# Shaping a minibinder against a Gemella Rpn family protein

The target, an Rpn family recombination-promoting nuclease/putative transposase from Gemella (possibly one domain of it): MFDELTRQQDHYWASLIYAQEEARAKGLAQGIEEGIEQGIEQGKITAIVNLVKEGIISKELGAQKLNLSEQEFELYL

The starting 84-residue minibinder: MEEKLTERKVKRLIRIIARYAKNFIRRAGPGSNREARKEIRRAFKRLVLDILKSGGFPVDPELLAEIDAAFEDDDDDDDLDFFD

This is the structural model for those sequences.
């Protein structure tokens, strides 16, 4: 038989455990978000290179979008 | 010779870039959360718009809707449902 005080203590401890898990999940989310940003940057490079190879955009435009000289961009082709 | 963006080239670049975004989301795995998928789509949609702007191709509301649809197109919709 549980009284109301015991139930409130269980709720309190659950809240503390939840807060700890939220902080841990937040740290993991930050690491994942940093990986997502790096992956987006790599995917952007690959997509732009592909567009140039397909003749959809010019080499000059592709290099411009990556902030590269045409010489540097040529290395990706 | 200057490579001018045509409507056909615009449709191709949208499809290509959307494919890269979808592949990235797929490779992030089933564990990727909704916020991560939204950020990936937003980043690649922004790339499309930036290219169109630099290439001098006008972006009207119909084209924006086409872009949005291309990024939301999901091949995982083959379960024709039984609840019909």
């Amino acid at each position: 038989m549980f009284d109301e005080l015991t139930r409130q203590q269980d709720h309190y401890w659950a809240s503390l455990i939840y807060a700890q898990e939220e902080a841990r999940a937040k740290g993991l989310a930050q690491g994942i978000e940093e990986g997502i940003e790096q992956g987006i940057e790599q995917g952007k490079i690959t997509a732009i290179v592909n567009l140039v190879k397909e003749g959809i955009i010019s080499k000059e435009l592709g290099a411009q979008k990556l902030n590269l000289s045409e010489q540097e961009f040529e290395l990706y082709l | 010779m200057e490579e001018k963006l045509t409507e056909r080239k615009v449709k191709r670049l949208i499809r290509i870039i959307a494919r890269y975004a979808k592949n990235f989301i797929r490779r992030a795995g089933p564990g990727s959360n909704r916020e991560a998928r939204k950020e990936i789509r937003r980043a690649f949609k922004r790339l499309v718009l930036d290219i169109l702007k630099s290439g001098g191709f006008p972006v009207d509301p119909e084209l924006l809707a086409e872009i949005d649809a291309a990024f939301e197109d999901d091949d995982d919709d083959d379960d024709l449902d039984f609840f019909d």

The site is a largely helical stretch of the target from Ile36 to Lys65, with a loop at Gly55 to Ser58. The binder meets it mainly through its first two helices. Every structure and binding change here is a computed prediction, unconfirmed by experiment. All substitutions are in the binder, and each variant is built on and compared with the current lead, initially the starting design.

## The two helices and the N-terminus

Q: Binder Ile17 rests on target Leu51, Ile40 on target Ile36 and Ile40, and Leu47 on target Lys44 and Ile48. What does I17W/I40V/L47Y do?

A: It is predicted to weaken binding sharply. No reliable complex emerges, perhaps because the aromatic rings crowd spaces suited to aliphatic side chains.

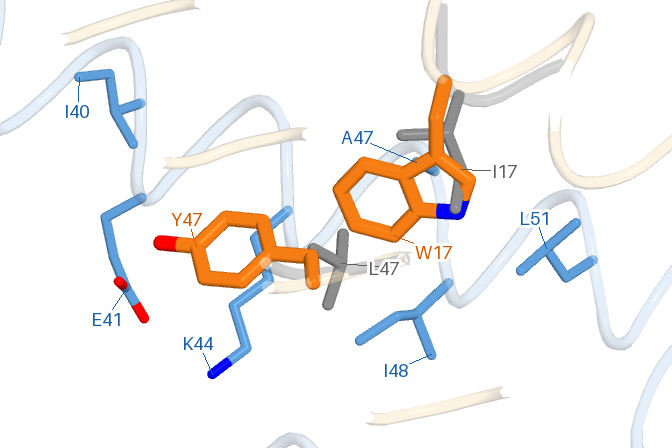
I17W and L47Y near target Lys44, Ile48 and Leu51, with old side chains gray, new ones orange and target residues blue. Each close-up shows one of several predicted models, with close polar atoms joined by dashes; the text counts only contacts that most of the models share.

Q: Binder Glu3 touches target Ile57 and Ser58, Ala28 has no steady partner, and Glu39 grazes target Ile40. How does E3M/A28T/E39Y fare?

A: Binding is predicted to strengthen, making this the current lead. Met3 touches target Ser58 and Thr28 stays unengaged. Tyr39 covers target Ile36, Glu37 and Ile40 and hydrogen-bonds to Glu37, a plausible but unisolated source of the gain.

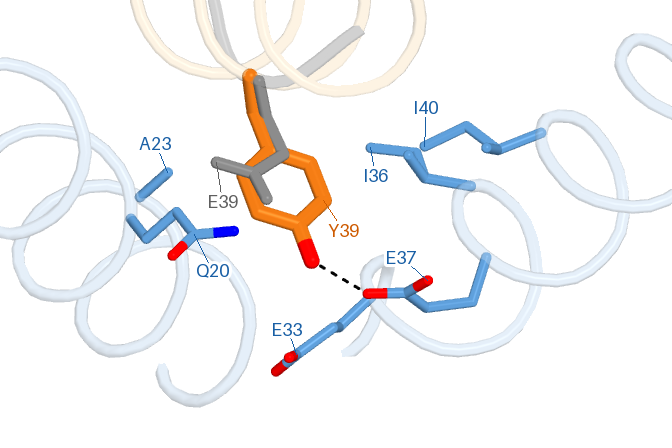
E39Y beside target Ile36, Glu37 and Ile40, with the old binder overlaid on the new pose.

Q: Binder Glu35 has no lasting target contact. Does reversing its charge with E35R matter?

A: Predicted binding is about the same, and the lead stands. Arg35 finds no partner either, which probably explains the indifference.

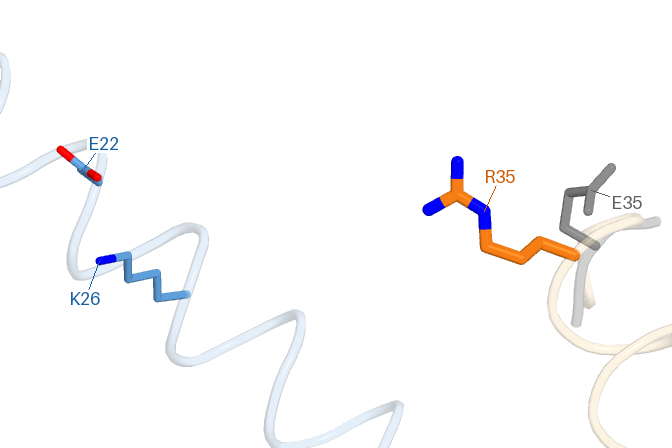
E35R with target Glu22 and Lys26.

Q: Binder Glu2 brushes target Ser58, Met3 lies against it, and Ile40 meets target Ile36 and Ile40. What about E2Q/M3F/I40K?

A: The trio is predicted to weaken binding. Gln2 disengages, while Phe3 reaches target Ile57, Ser58 and Leu61. Lys40 keeps both isoleucine partners, but a charge among them may be costly, and binder Phe24 loses target Ile36.

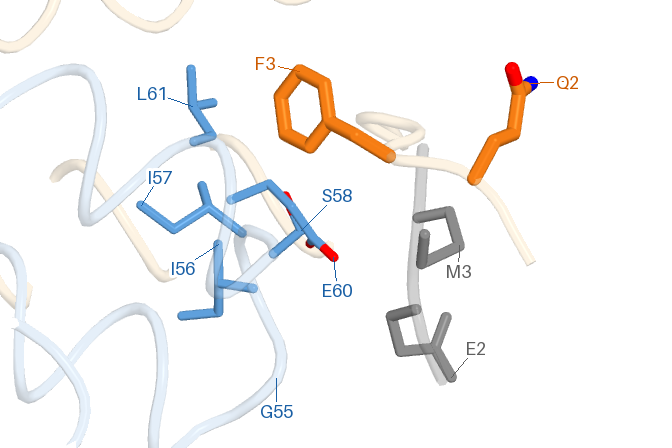
M3F and E2Q near target Ile57, Ser58 and Leu61.

## Around the target's Thr46 and Ala47

Q: Binder Tyr20 lies against target Thr46, Ala47 and Asn50, hydrogen-bonding to the last. What follows from Y20E?

A: This single substitution is predicted to strengthen binding and joins the current lead. Glu20 keeps target Thr46 and Ala47 but gives up Asn50. The contacts do not explain the gain, though a flexible polar side chain may fit better than a ring.

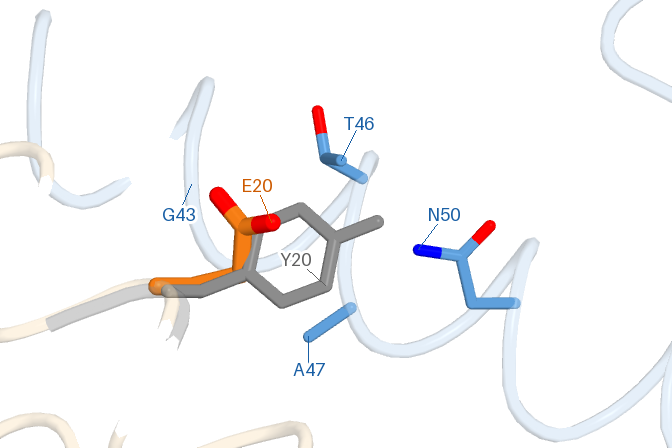
Y20E beside target Thr46, Ala47 and Asn50.

Q: Binder Glu20 touches target Thr46 and Ala47, Tyr39 covers target Ile36, Glu37 and Ile40, and Phe44 meets target Ile40, Gly43 and Lys44. How does E20D/Y39G/F44M compare?

A: Predicted binding weakens greatly. Asp20 trades its packing for a hydrogen bond to target Asn50, Gly39 hardly reaches the target, and Met44 loses target Ile40. Binder Phe24 and Ile40 also shed contacts, suggesting that the hydrophobic cluster loosens.

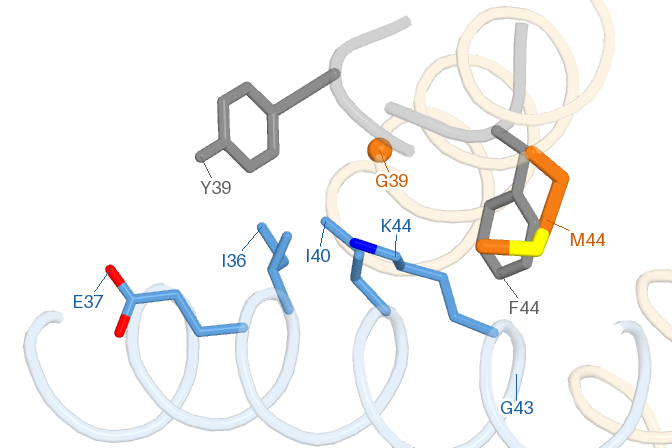
F44M and Y39G with target Ile36, Glu37, Ile40, Gly43 and Lys44.

Q: Binder Val59 sits in a loop with no steady target partner. What does V59I change?

A: Predicted binding holds level, so the lead is kept. The extra carbon likewise finds nothing on the target to settle against.

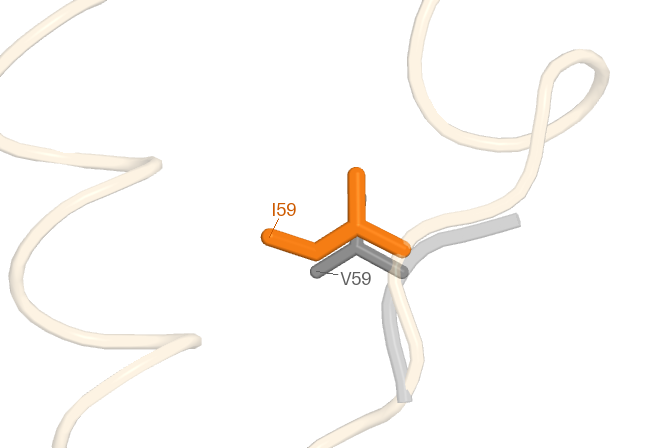
V59I, with no target residue close enough to draw.

Q: Binder Leu13 contacts target Leu51 and Ile56, Glu20 target Thr46 and Ala47, and Phe24 target Ile36, Gly39 and Ile40. What happens with L13H/E20Q/F24L?

A: The variant is predicted to weaken binding. The binder shifts: His13 adds target Glu54, Gln20 only skims the surface, and Leu24 loses target Ile36. Binder Arg12's salt bridge to target Glu54 breaks, possibly because polar histidine unsettles the neighboring hydrophobic patch.

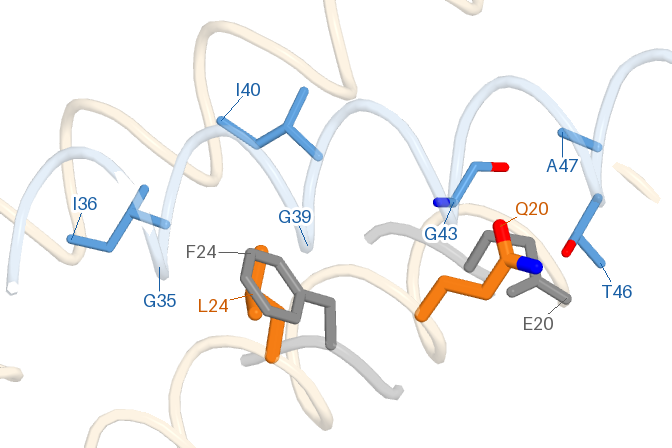
F24L and E20Q near target Ile36, Ile40, Thr46 and Ala47.

## The target's loop and isoleucine patch

Q: Binder Lys9 hydrogen-bonds to target Gly55's backbone and leans on Ile56. Binder Ala36 grazes target Ile36, while Phe71 has no steady contact. What comes of K9Q/A36K/F71L?

A: Predicted binding barely moves, leaving the lead in place. Gln9 loses the hydrogen bond, Lys36 forms a salt bridge with target Glu33, and Leu71 remains unengaged. Loss and gain may cancel.

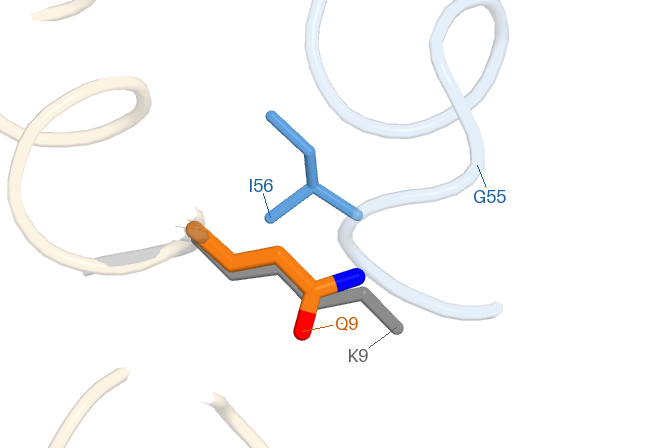
K9Q beside target Gly55 and Ile56, with the old binder overlaid on the new pose.

Q: Binder Ile40 nestles against target Ile36 and Ile40. What is the effect of I40N?

A: It is predicted to weaken binding. Asn40 retains only target Ile40, and binder Tyr39 stops packing against target Glu37. As Lys40 also suggested, this patch seems to prefer a nonpolar partner.

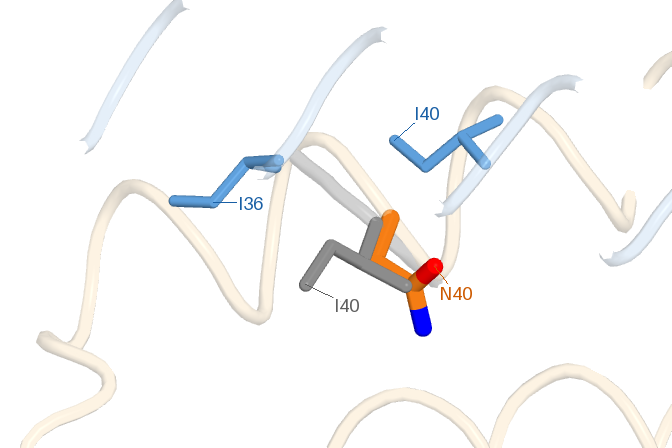
I40N facing target Ile36 and Ile40.

Q: Binder Met3 lies along target Gly55, Ile57 and Ser58, Glu20 against target Thr46 and Ala47, and Asp50 against target Lys65. How does M3E/E20Q/D50S do?

A: Binding is predicted to stay much the same, and the lead is retained. Glu3 merely brushes target Ile56, Gln20 adds target Gly43, and Ser50 hydrogen-bonds to target Lys65. Position 20 may therefore not need a charge.

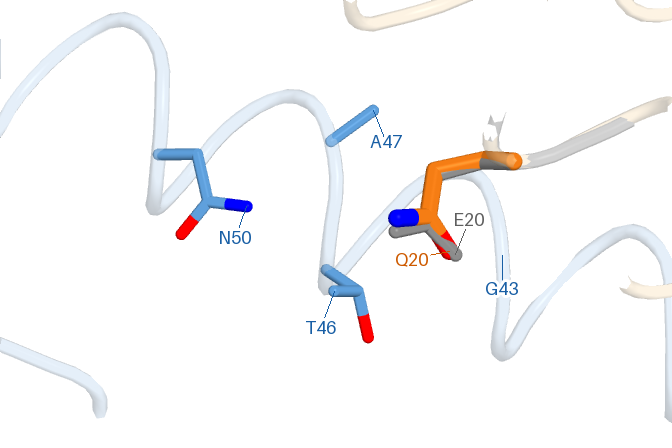
E20Q near target Gly43, Thr46 and Ala47, with the old binder overlaid on the new pose.

Q: Binder Phe24 covers target Ile36, Gly39 and Ile40. Binder Ala36 grazes target Ile36, and Ile51 lightly touches target Leu51, Ile57, Leu61 and Lys65. What does F24K/A36L/I51A bring?

A: Predicted binding weakens severely, with no dependable docked structure. A charge beside the target's isoleucines or a cavity at binder position 51 could be responsible.

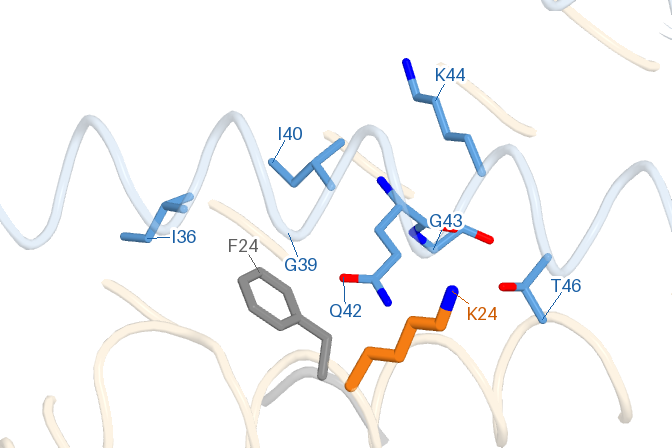
F24K near target Ile36, Gly39 and Ile40, with the variant overlaid on the earlier pose.

Q: Binder Met3 and Lys9 engage the target's loop from Gly55 to Ser58, and Glu20 meets target Thr46 and Ala47. What about M3E/K9Q/E20Y?

A: Together they are predicted to weaken binding. Glu3 hydrogen-bonds to target Ser58, Gln9 barely reaches the loop, and Tyr20 regains its hydrogen bond to target Asn50. Undoing Y20E is the likeliest cost, given that substitution's effect alone.

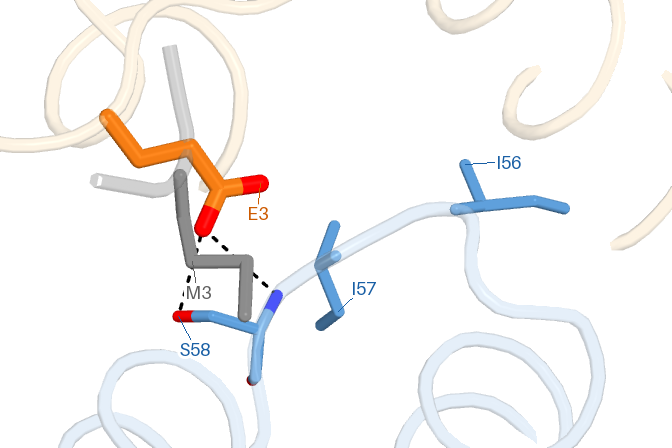
M3E beside target Ile56, Ile57 and Ser58, with the old binder overlaid on the new pose.

## Toward the target's Leu51 and Lys65

Q: Binder Lys9 holds target Gly55 and Ile56, Phe24 covers target Ile36, Gly39 and Ile40, and Ser54 touches target Leu61 and hydrogen-bonds to Lys65. Where does K9Q/F24A/S54D land?

A: It is about level with the lead in predicted binding and is not carried forward. Gln9 and Ala24 make only glancing contacts, while Asp54 forms a salt bridge with target Lys65. Either that compensates, or the Phe24 ring matters less than its contacts imply.

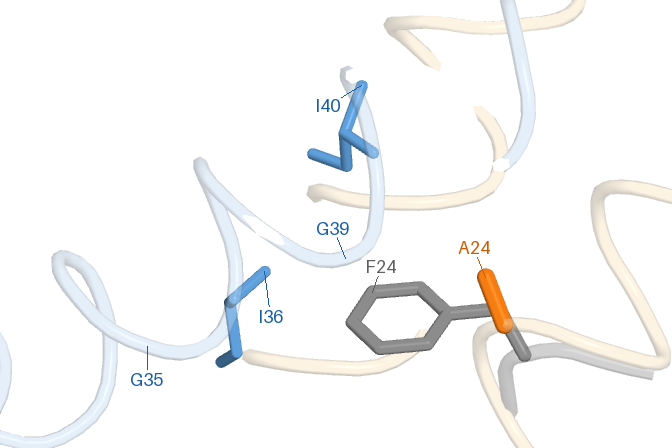
F24A near target Ile36, Gly39 and Ile40.

Q: Binder Ile16 rests on target Leu51, Ile51 skims target Leu51, Ile57, Leu61 and Lys65, and Ser54 meets the last two. What does I16L/I51E/S54A do?

A: It is predicted to weaken binding drastically, and no convincing complex forms. Charged Glu51 among hydrophobic residues is one suspect, the lost hydrogen bond to target Lys65 another.

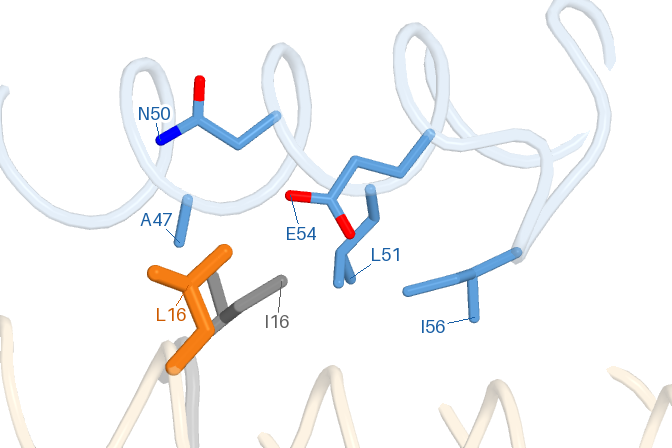
I16L near target Leu51 and Ile56, with the variant overlaid on the earlier pose.

Q: Binder Leu13 and Ile16 share target Leu51, Leu13 also touches target Ile56, and Glu20 meets target Thr46 and Ala47. How does L13Y/I16K/E20A fare?

A: Predicted binding again weakens steeply, without a trustworthy pose. Added bulk and charge around target Leu51 probably disrupt packing, though no substitution is isolated.

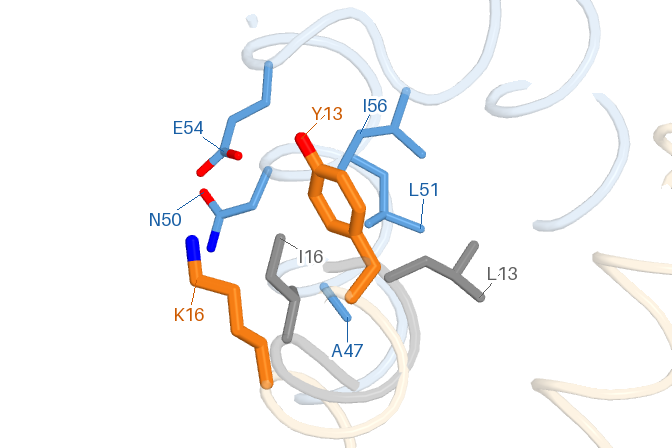
L13Y and I16K near target Leu51, Glu54 and Ile56, with the variant overlaid on the earlier pose.

## The rim of the interface

Q: Binder Met1 and Val59 have no steady target contacts, and Ala36 grazes target Ile36. What results from M1S/A36K/V59I?

A: The combination is predicted to strengthen binding and becomes the current lead. Ser1 and Ile59 stay unengaged, while Lys36 lies against target Ile36, presumably through its hydrocarbon stem. Credit is uncertain, since V59I alone and an earlier variant containing A36K both made little difference.

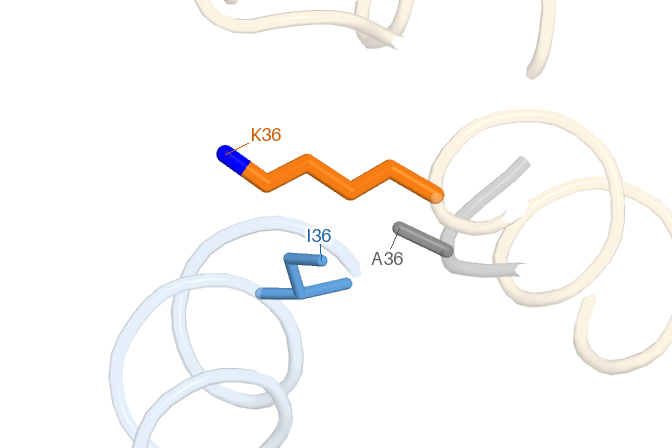
A36K beside target Ile36.

Q: Binder Lys38, Arg46 and Leu49 all lack steady target contacts. Does K38A/R46D/L49V make a difference?

A: Predicted binding is essentially unchanged, and the lead stays. None of the new residues engages the target. Binder Lys36 picks up target Ile32 and Asp50 forms a salt bridge with target Lys65, to no evident benefit.

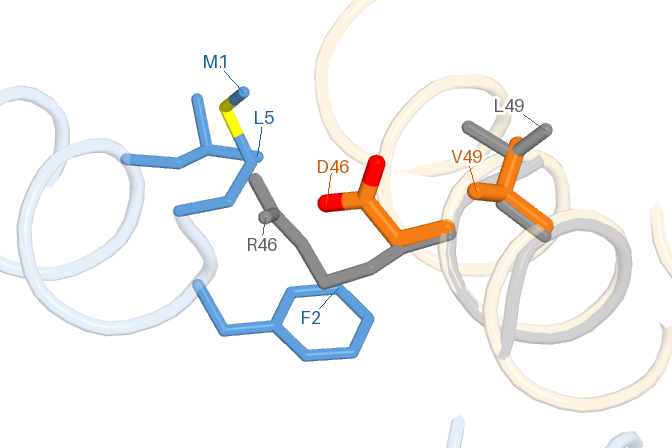
R46D and L49V with target Met1, Phe2 and Leu5, the old binder overlaid on the new pose.

## The interface as a whole

The best design carries M1S/E3M/Y20E/A28T/A36K/E39Y/V59I and is predicted to bind far more strongly than the start, with a confidently modelled interface.

Its sequence: SEMKLTERKVKRLIRIIAREAKNFIRRTGPGSNREKRKYIRRAFKRLVLDILKSGGFPIDPELLAEIDAAFEDDDDDDDLDFFD

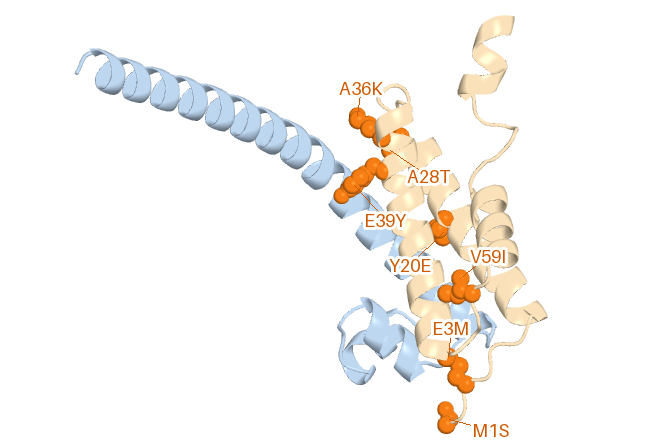
The final complex, with the target pale blue, the binder pale orange and side chains that differ from the start as orange spheres.

The predictions favor aliphatic side chains at binder positions 13, 16 and 17 around target Leu51, and at 47 and 51 along the target's Ile48 and Lys65. For target Ile36 and Ile40, they favor a nonpolar binder Ile40 flanked by Tyr39 and Phe44, with Lys36 at the rim. Binder Phe24 covers this patch too but may be replaceable.

At the edges, the preferred design has glutamate rather than tyrosine at binder position 20, pairs Arg12 with target Glu54, and offers target Lys65 polar partners at 50 and 54. The predictions argue against charge or polarity in the hydrophobic patches, bigger rings at 13, 17 or 47, and stripping side chains from 39 or 51, although most of those warnings come from combined substitutions.